The target was a RidA family protein with the sequence: MSRITIITDGAPQPVGPYSQGIKAENLVFVSGQIALDPETGKLIDGDIKEQTQRALKNVESVLTAGNSSLDGAVKVTVYLSDIADFPIVNDVFGEFFSKQPPAREAVQVAGLPKGAKIEISAIGLARS

The starting design was a 92-residue minibinder: NNLSPEEIAEAAAERFLKPFFKALNEALDAIKEAPPDADPEEVLLVQFKRSPVDLDDFLRKVRERVKERGAKVNLEVKEIGEDVFVEVRLTR

Folding the sequences together gives this model.
């Protein structure tokens, strides 16, 4: 069918030419999320664990706005400023994805917006 | 700045509505720019979770903006708990 633009105040607002999420058919595509506070738009002052939790909550908000959920996630891409943080990220993922975990990739990058430690994007299945 | 809770809520609402109306205008531009024999449709799915919103006022403003731009709108509202979902379906 048509492309649906997802807009929610439960996740940080876009600061550039992109959408928080796009729904096409039964798939919800979530823009890369860093650990921004949804109310202030500022990066939280937290370690990798706290930033991973905040980023996953931002992803969850966009998925939920598109009638999906973290349980509905089928693909997650993780970008790290330091790959040494991966074991901590894995532990947090275990708390958020306890059932059928999504397909995942994780890579180290040269830099992330606002000096974030982690960025997460996702694709989820919407309920029919 | 030591903003009151009310001032914090108002700032959050403005932070949300500005991007929404930008997205609405972009969708309306796409409707207008579609070929004359097309049947264009644009859909926005909006969730109000945190920001206070006067729902009736929001819906009125959306209808006015769409009419001003020469398009048609169907608005569907669902309230689930404290969340409000609005589907904005735009056509020529």
């Amino acid at each position: 069918m048509s492309r649906i633009t997802i807009i929610t105040d439960g996740a940080p607002q876009p600061v550039g030419p992109y959408s928080q999420g796009i729904k096409a058919e039964n798939l919800v595509f979530v823009s890369g999320q860093i650990a921004l506070d949804p109310e202030t738009g500022k990066l939280i002052d937290g370690d990798i664990k706290e930033q991973t939790q905040r980023a996953l909550k931002n992803v969850e908000s966009v998925l939920t706005a598109g009638n999906s959920s973290l349980d509905g996630a089928v693909k997650v891409t993780v970008y790290l400023s330091d790959i040494a943080d991966f074991p901590i990220v894995n532990d947090v993922f275990g708390e958020f994805f306890s059932k059928q975990p999504p397909a995942r990739e994780a890579v180290q990058v040269a830099g992330l917006p606002k000096g974030a430690k982690i960025e997460i994007s996702a694709i989820g299945l919407a309920r029919s | 700045n030591n903003l009151s809770p009310e001032e914090i809520a108002e700032a959050a609402a403005e932070r949300f509505l500005k991007p929404f109306f930008k997205a609405l205008n972009e969708a309306l531009d796409a409707i207008k720019e579609a070929p004359p024999d097309a049947d264009p449709e644009e859909v926005l799915l909006v969730q109000f979770k945190r920001s206070p919103v006067d729902l009736d006022d929001f819906l009125r403003k959306v209808r006015e903006r769409v009419k001003e731009r020469g398009a048609k709108v169907n608005l569907e509202v669902k309230e689930i708990g404290e969340d409000v979902f609005v589907e904005v379906r735009l056509t020529r």

The site centred on the target strand running from R3 to T8 and the loop that follows it. In the starting design, the binder's first strand paired with this edge, with V43, L45 and Q47 making backbone hydrogen bonds to target T5, I7 and D9. The binder's first helix laid F16 and F20 against target I7 and P19 against target Q13, while binder R15 and R50 reached target E39. Nothing here was measured, and all structures and effects on binding are predictions.

Following A23->V and L45->F, predicted binding to the target was reduced. In the binder's helix, valine pressed on target I7, which alanine had only grazed. In its strand, phenylalanine kept the backbone pairing and added packing against target I4 and K23. These gains do not explain the decline, and the starting design was retained.

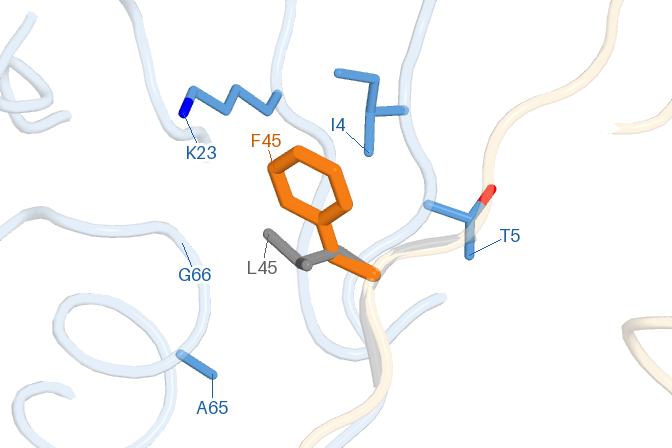
Binder L45->F near target I4, T5 and K23, with the old side chain in gray, the new one in orange and target residues in blue. Each close-up shows one of several predicted models, with close polar atoms joined by dashes; the text follows the consensus of the predictions, so the two can differ.

The combination of F20->W and V43->L was computed to be unfavorable for binding. Tryptophan still rested on target I7, and leucine preserved the contact with target I4 and the backbone bond to T5. Both side chains grew without finding new partners, which suggests that extra bulk was unhelpful at one or both positions.

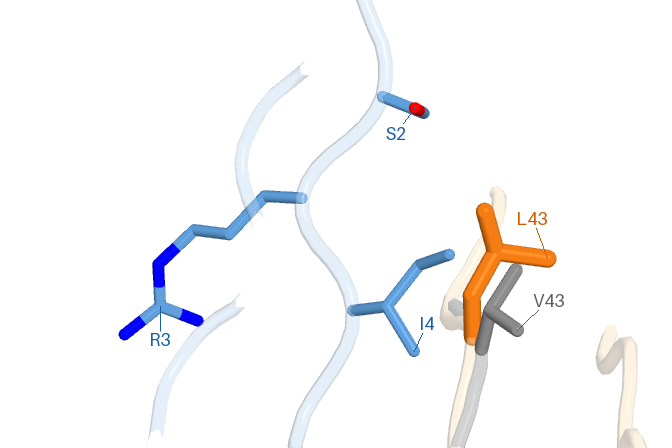
Binder V43->L beside target S2, R3 and I4.

In the A23->S variant, modelled recognition of the target was intact. Serine, like alanine, only brushed target I7, so a small polar group seemed acceptable at this margin of the interface. With no clear gain, the change was not kept.

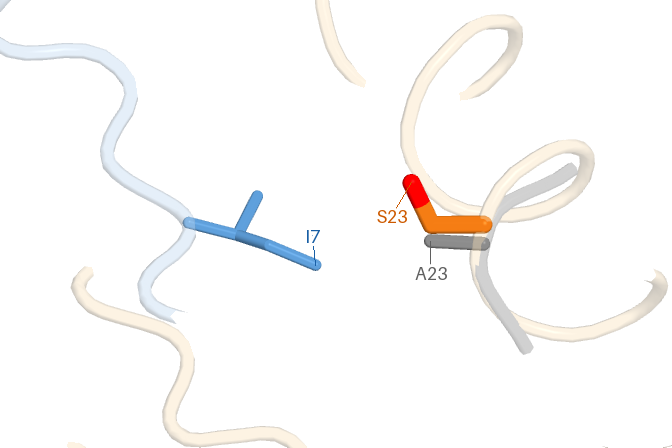
Binder A23->S beside target I7.

When Q47->N was put into the binder, predicted affinity fell. Asparagine offers the same amide as glutamine on a shorter side chain. It retained the backbone bonds to target I7 and D9, the hydrogen bond to T8 and the packing on T8 and A65, and added a backbone bond to T8. The contacts gave no reason for the loss.

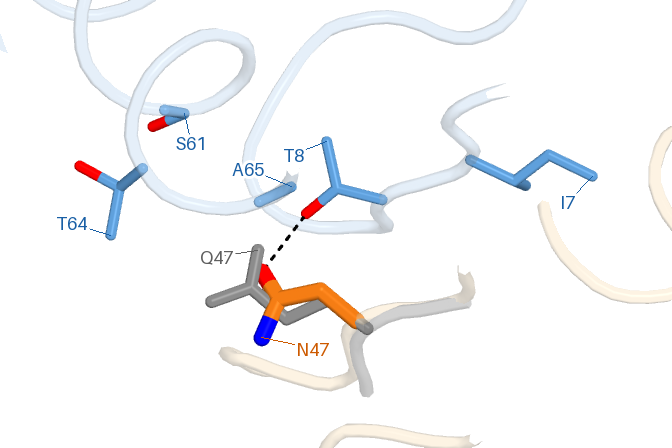
Binder Q47->N among target I7, T8, S61, T64 and A65.

Following E41->T, binding was predicted to be essentially unaltered. The glutamate, in a binder loop, had only skimmed target M1 and S2, and threonine made no lasting contact, so the position probably contributed little. The starting design remained the best design so far.

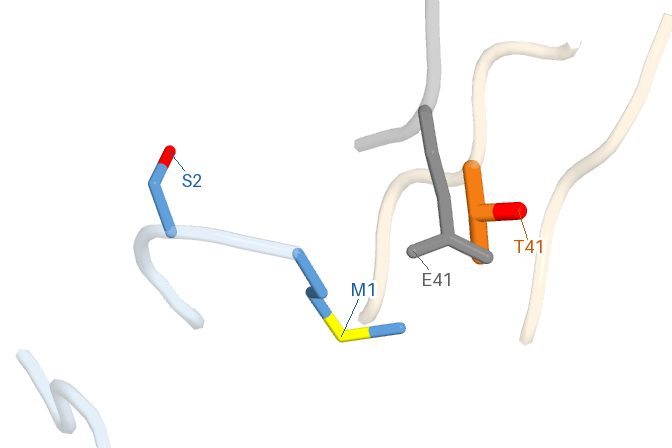
Binder E41->T near target M1 and S2.

Together, F20->R and Q47->M were predicted to be strongly unfavorable for binding. No reliable arrangement of the complex emerged, so new contacts could not be assigned. Arginine brought a charge where phenylalanine had covered the hydrophobic target I7, and methionine lacked the amide with which glutamine could bond to target T8. Either might have been responsible.

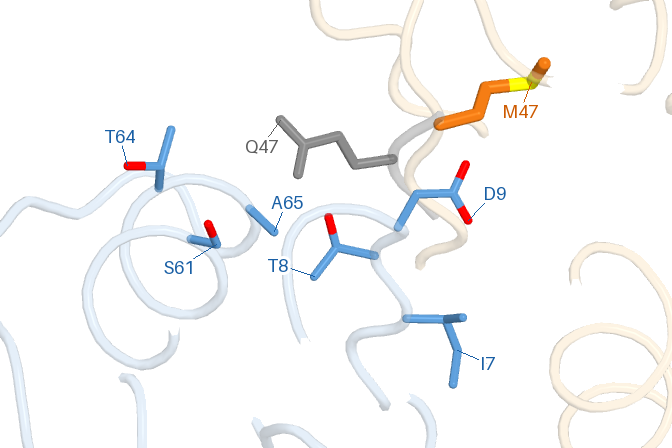
Binder Q47->M, shown with target I7, T8, D9 and A65.

In the F16->T variant, predicted recognition of the target was poorer. The phenyl ring had extended from the binder's helix across target I7, T8 and D9, whereas threonine reached only D9. Binder R15 also lost its hydrogen bond to the backbone of target E39. Threonine was probably too small to cover this surface, although binder V46 now touched target I7.

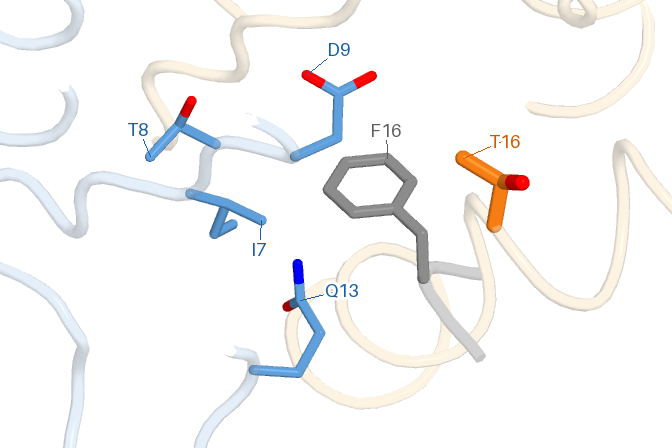
Binder F16->T beside target I7, T8, D9 and Q13.

With F16->Y in the binder, computed affinity fell sharply. Tyrosine differs by just a hydroxyl, yet it too packed only on target D9, and the hydrogen bonds from binder R15 to target E39 and from binder K49 to target D9 disappeared. The pocket may have had no room or partner for that hydroxyl, so an aromatic ring alone was not sufficient.

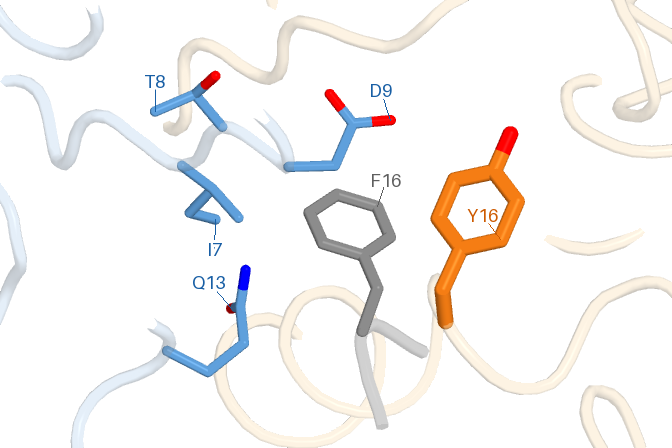
Binder F16->Y against target I7, T8, D9 and Q13.

Following R15->K and F20->Y, predicted binding was greatly reduced. The binder sat differently on the target, and neither new residue made a persistent contact. Lysine kept the charge but not arginine's bond to the backbone of target E39, while tyrosine gave up the packing on target I7. The two effects could not be separated, and the starting design still stood.

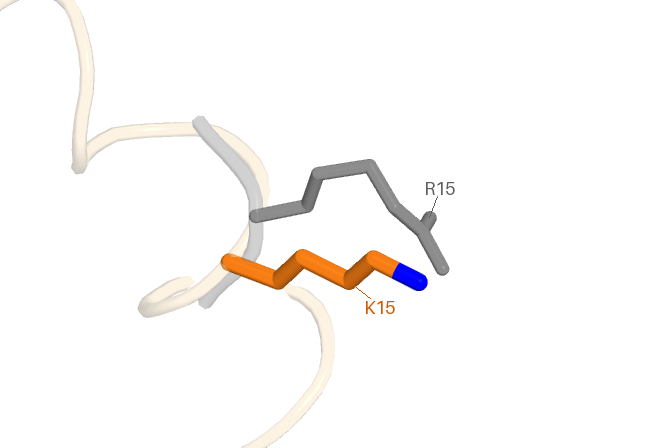
Binder R15->K, with the old binder superimposed on the new pose and no target residue near enough to be drawn.

P19->Y was computed to be strongly favorable for binding. Proline had touched only target Q13, but tyrosine spread across target I7, Q13, P14 and Q20. Binder I8 and A12 also came to rest on target E39, and binder V46 on target I7. The large ring presumably filled space that proline had left empty, and removing a proline may also have steadied the helix. This variant became the best design so far.

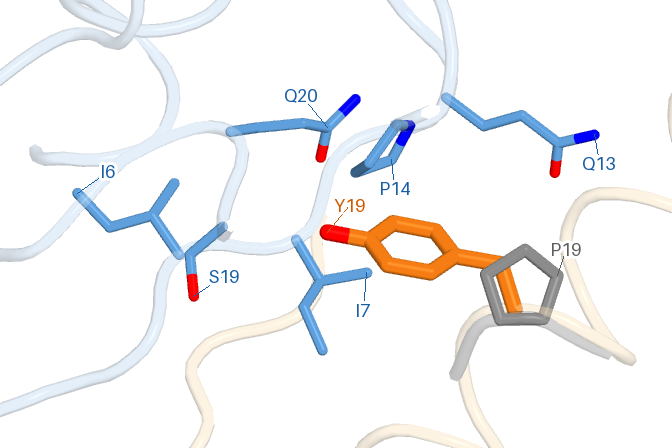
Binder P19->Y among target I7, Q13, P14 and Q20.

In the variant that added F16->W and V43->M, modelled recognition was poorer. Tryptophan kept the contacts with target I7, T8 and D9 and extended to Q13, while methionine met target I4 and T5 as valine had. Lost contacts therefore did not explain the result. One or both larger side chains may have fitted less comfortably, and neither was adopted.

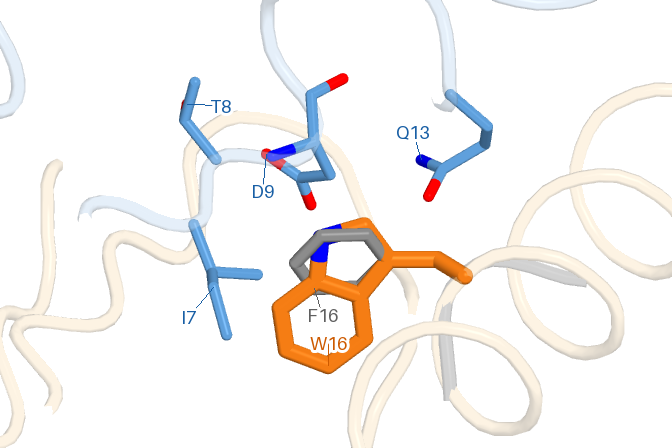
Binder F16->W beside target I7, T8, D9 and Q13.

When Y19->W and F85->I were introduced, predicted affinity held. Of tyrosine's partners, tryptophan retained only target P14, and isoleucine in the binder's third strand merely skirted target T64 and A65, where phenylalanine had packed on A65. New contacts along the first strand, including a hydrogen bond from binder Q47 to target T64, may have compensated. The pair was not carried forward.

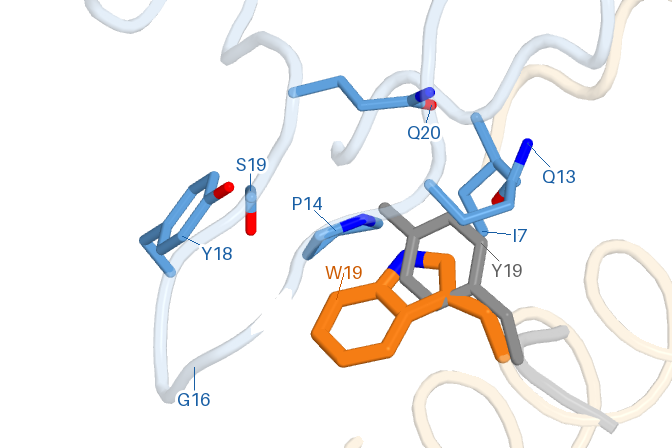
Binder Y19->W near target I7, Q13, P14 and Y18.

Following L44->H, predicted binding was much the same. Histidine touched target T5 as well as I7, which leucine had contacted, while binder F20 slipped off I7. This strand position appeared to tolerate a more polar side chain without profiting from it, and leucine stayed.

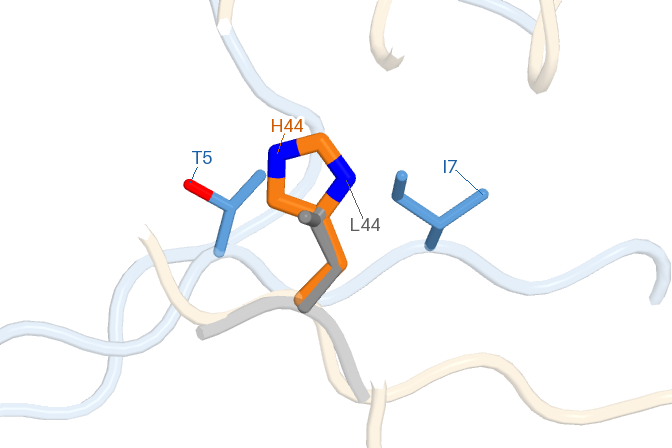
Binder L44->H beside target T5 and I7.

I8->M with Q47->R was modelled as neutral for binding. Methionine only grazed target E39 and T40, loosening the contact that isoleucine had made with E39. Arginine preserved the strand pairing, bonded to the backbone of target S61 and packed on T64 and A65. A long polar side chain could apparently be accommodated here, but the best design so far still carried P19->Y alone.

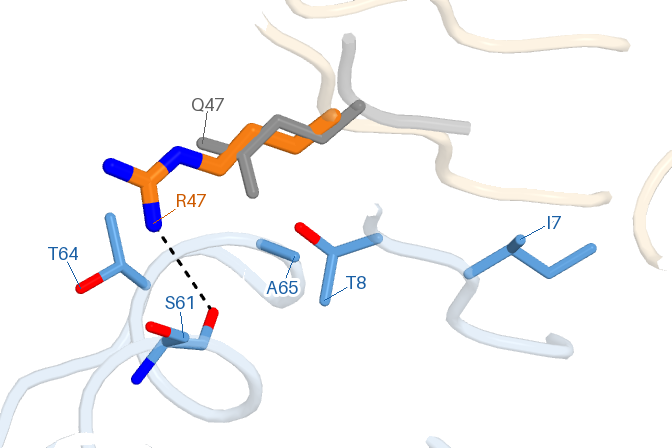
Binder Q47->R among target T8, S61, T64 and A65.

In the P35->G variant, computed recognition was intact. Neither residue made a stable contact with the target from this binder loop, so any added flexibility seemed to matter little, and proline was retained.

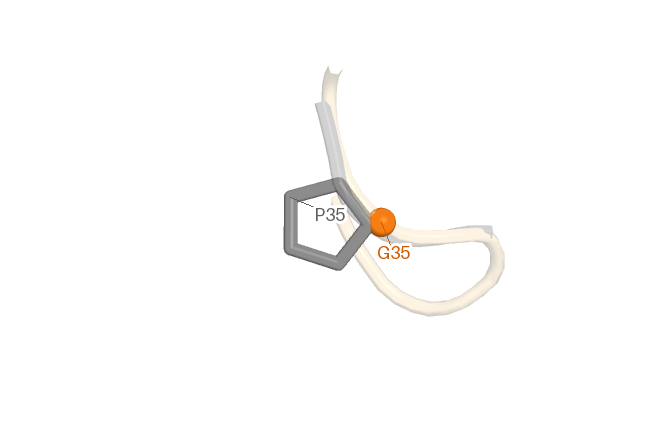
Binder P35->G, with no target residue within drawing distance.

When Q47->N and P52->K were put into the binder together, predicted affinity rose, and both were kept. Proline had made no lasting contact, whereas lysine formed a salt bridge from its loop to target E39. Asparagine maintained glutamine's contacts with target I7, T8, D9 and A65. Binder Y19 left target Q13 and gained a hydrogen bond to the backbone of target Y18, while binder R50 lost its backbone bond to target D9. Since Q47->N alone had been unfavorable in the starting design, the salt bridge is a plausible source of the gain, but P52->K was never tested by itself.

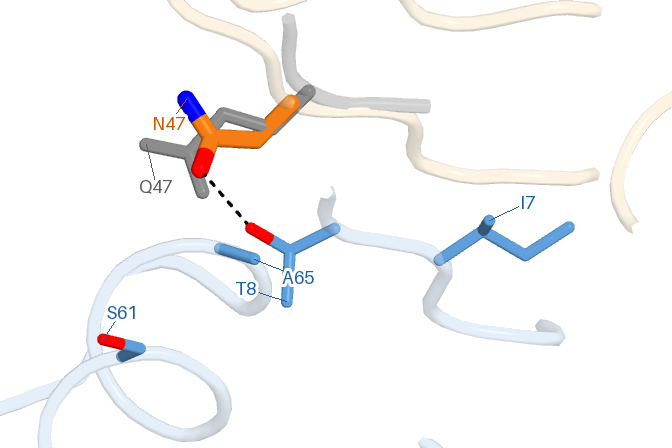
Binder Q47->N beside target I7, T8, S61 and A65.

The best design overall combined P19->Y, Q47->N and P52->K, and was predicted to bind far better than the start, through a confidently modelled interface. Its sequence was: NNLSPEEIAEAAAERFLKYFFKALNEALDAIKEAPPDADPEEVLLVNFKRSKVDLDDFLRKVRERVKERGAKVNLEVKEIGEDVFVEVRLTR

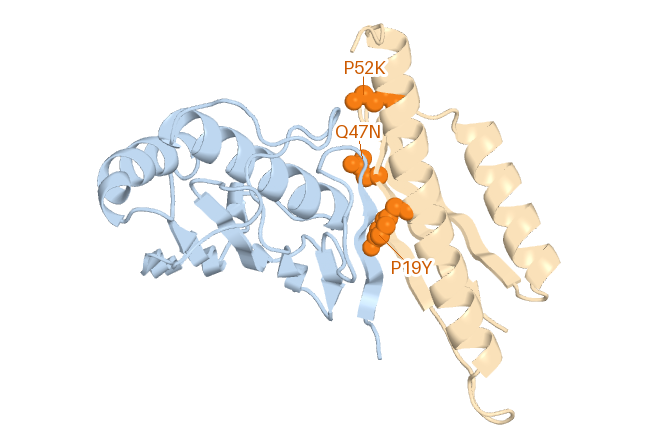
The final complex, with the target in pale blue, the binder in pale orange and the side chains that differ from the start as orange spheres.

The predictions favor a binder that pairs a strand with target T5, I7 and D9, through the backbone of binder positions 43, 45 and 47, and covers target I7 with aromatic side chains from a helix. Phenylalanine suited binder position 16 best, and it also suited position 20, although replacements there were tested only alongside other changes. The clearest gain came from tyrosine at position 19, reaching target P14 and its neighbors. Position 47 accepted polar side chains able to hydrogen-bond near target T8, and target E39 was well served by arginine at binder position 15 and, probably, lysine at 52.

The predictions argue against threonine or tyrosine at binder position 16 and, less certainly, against charge or a hydroxyl at 20 and added bulk at 43 and 45. Changes at the peripheral positions 35 and 41 offered nothing, and additional contacts did not by themselves ensure better predicted binding.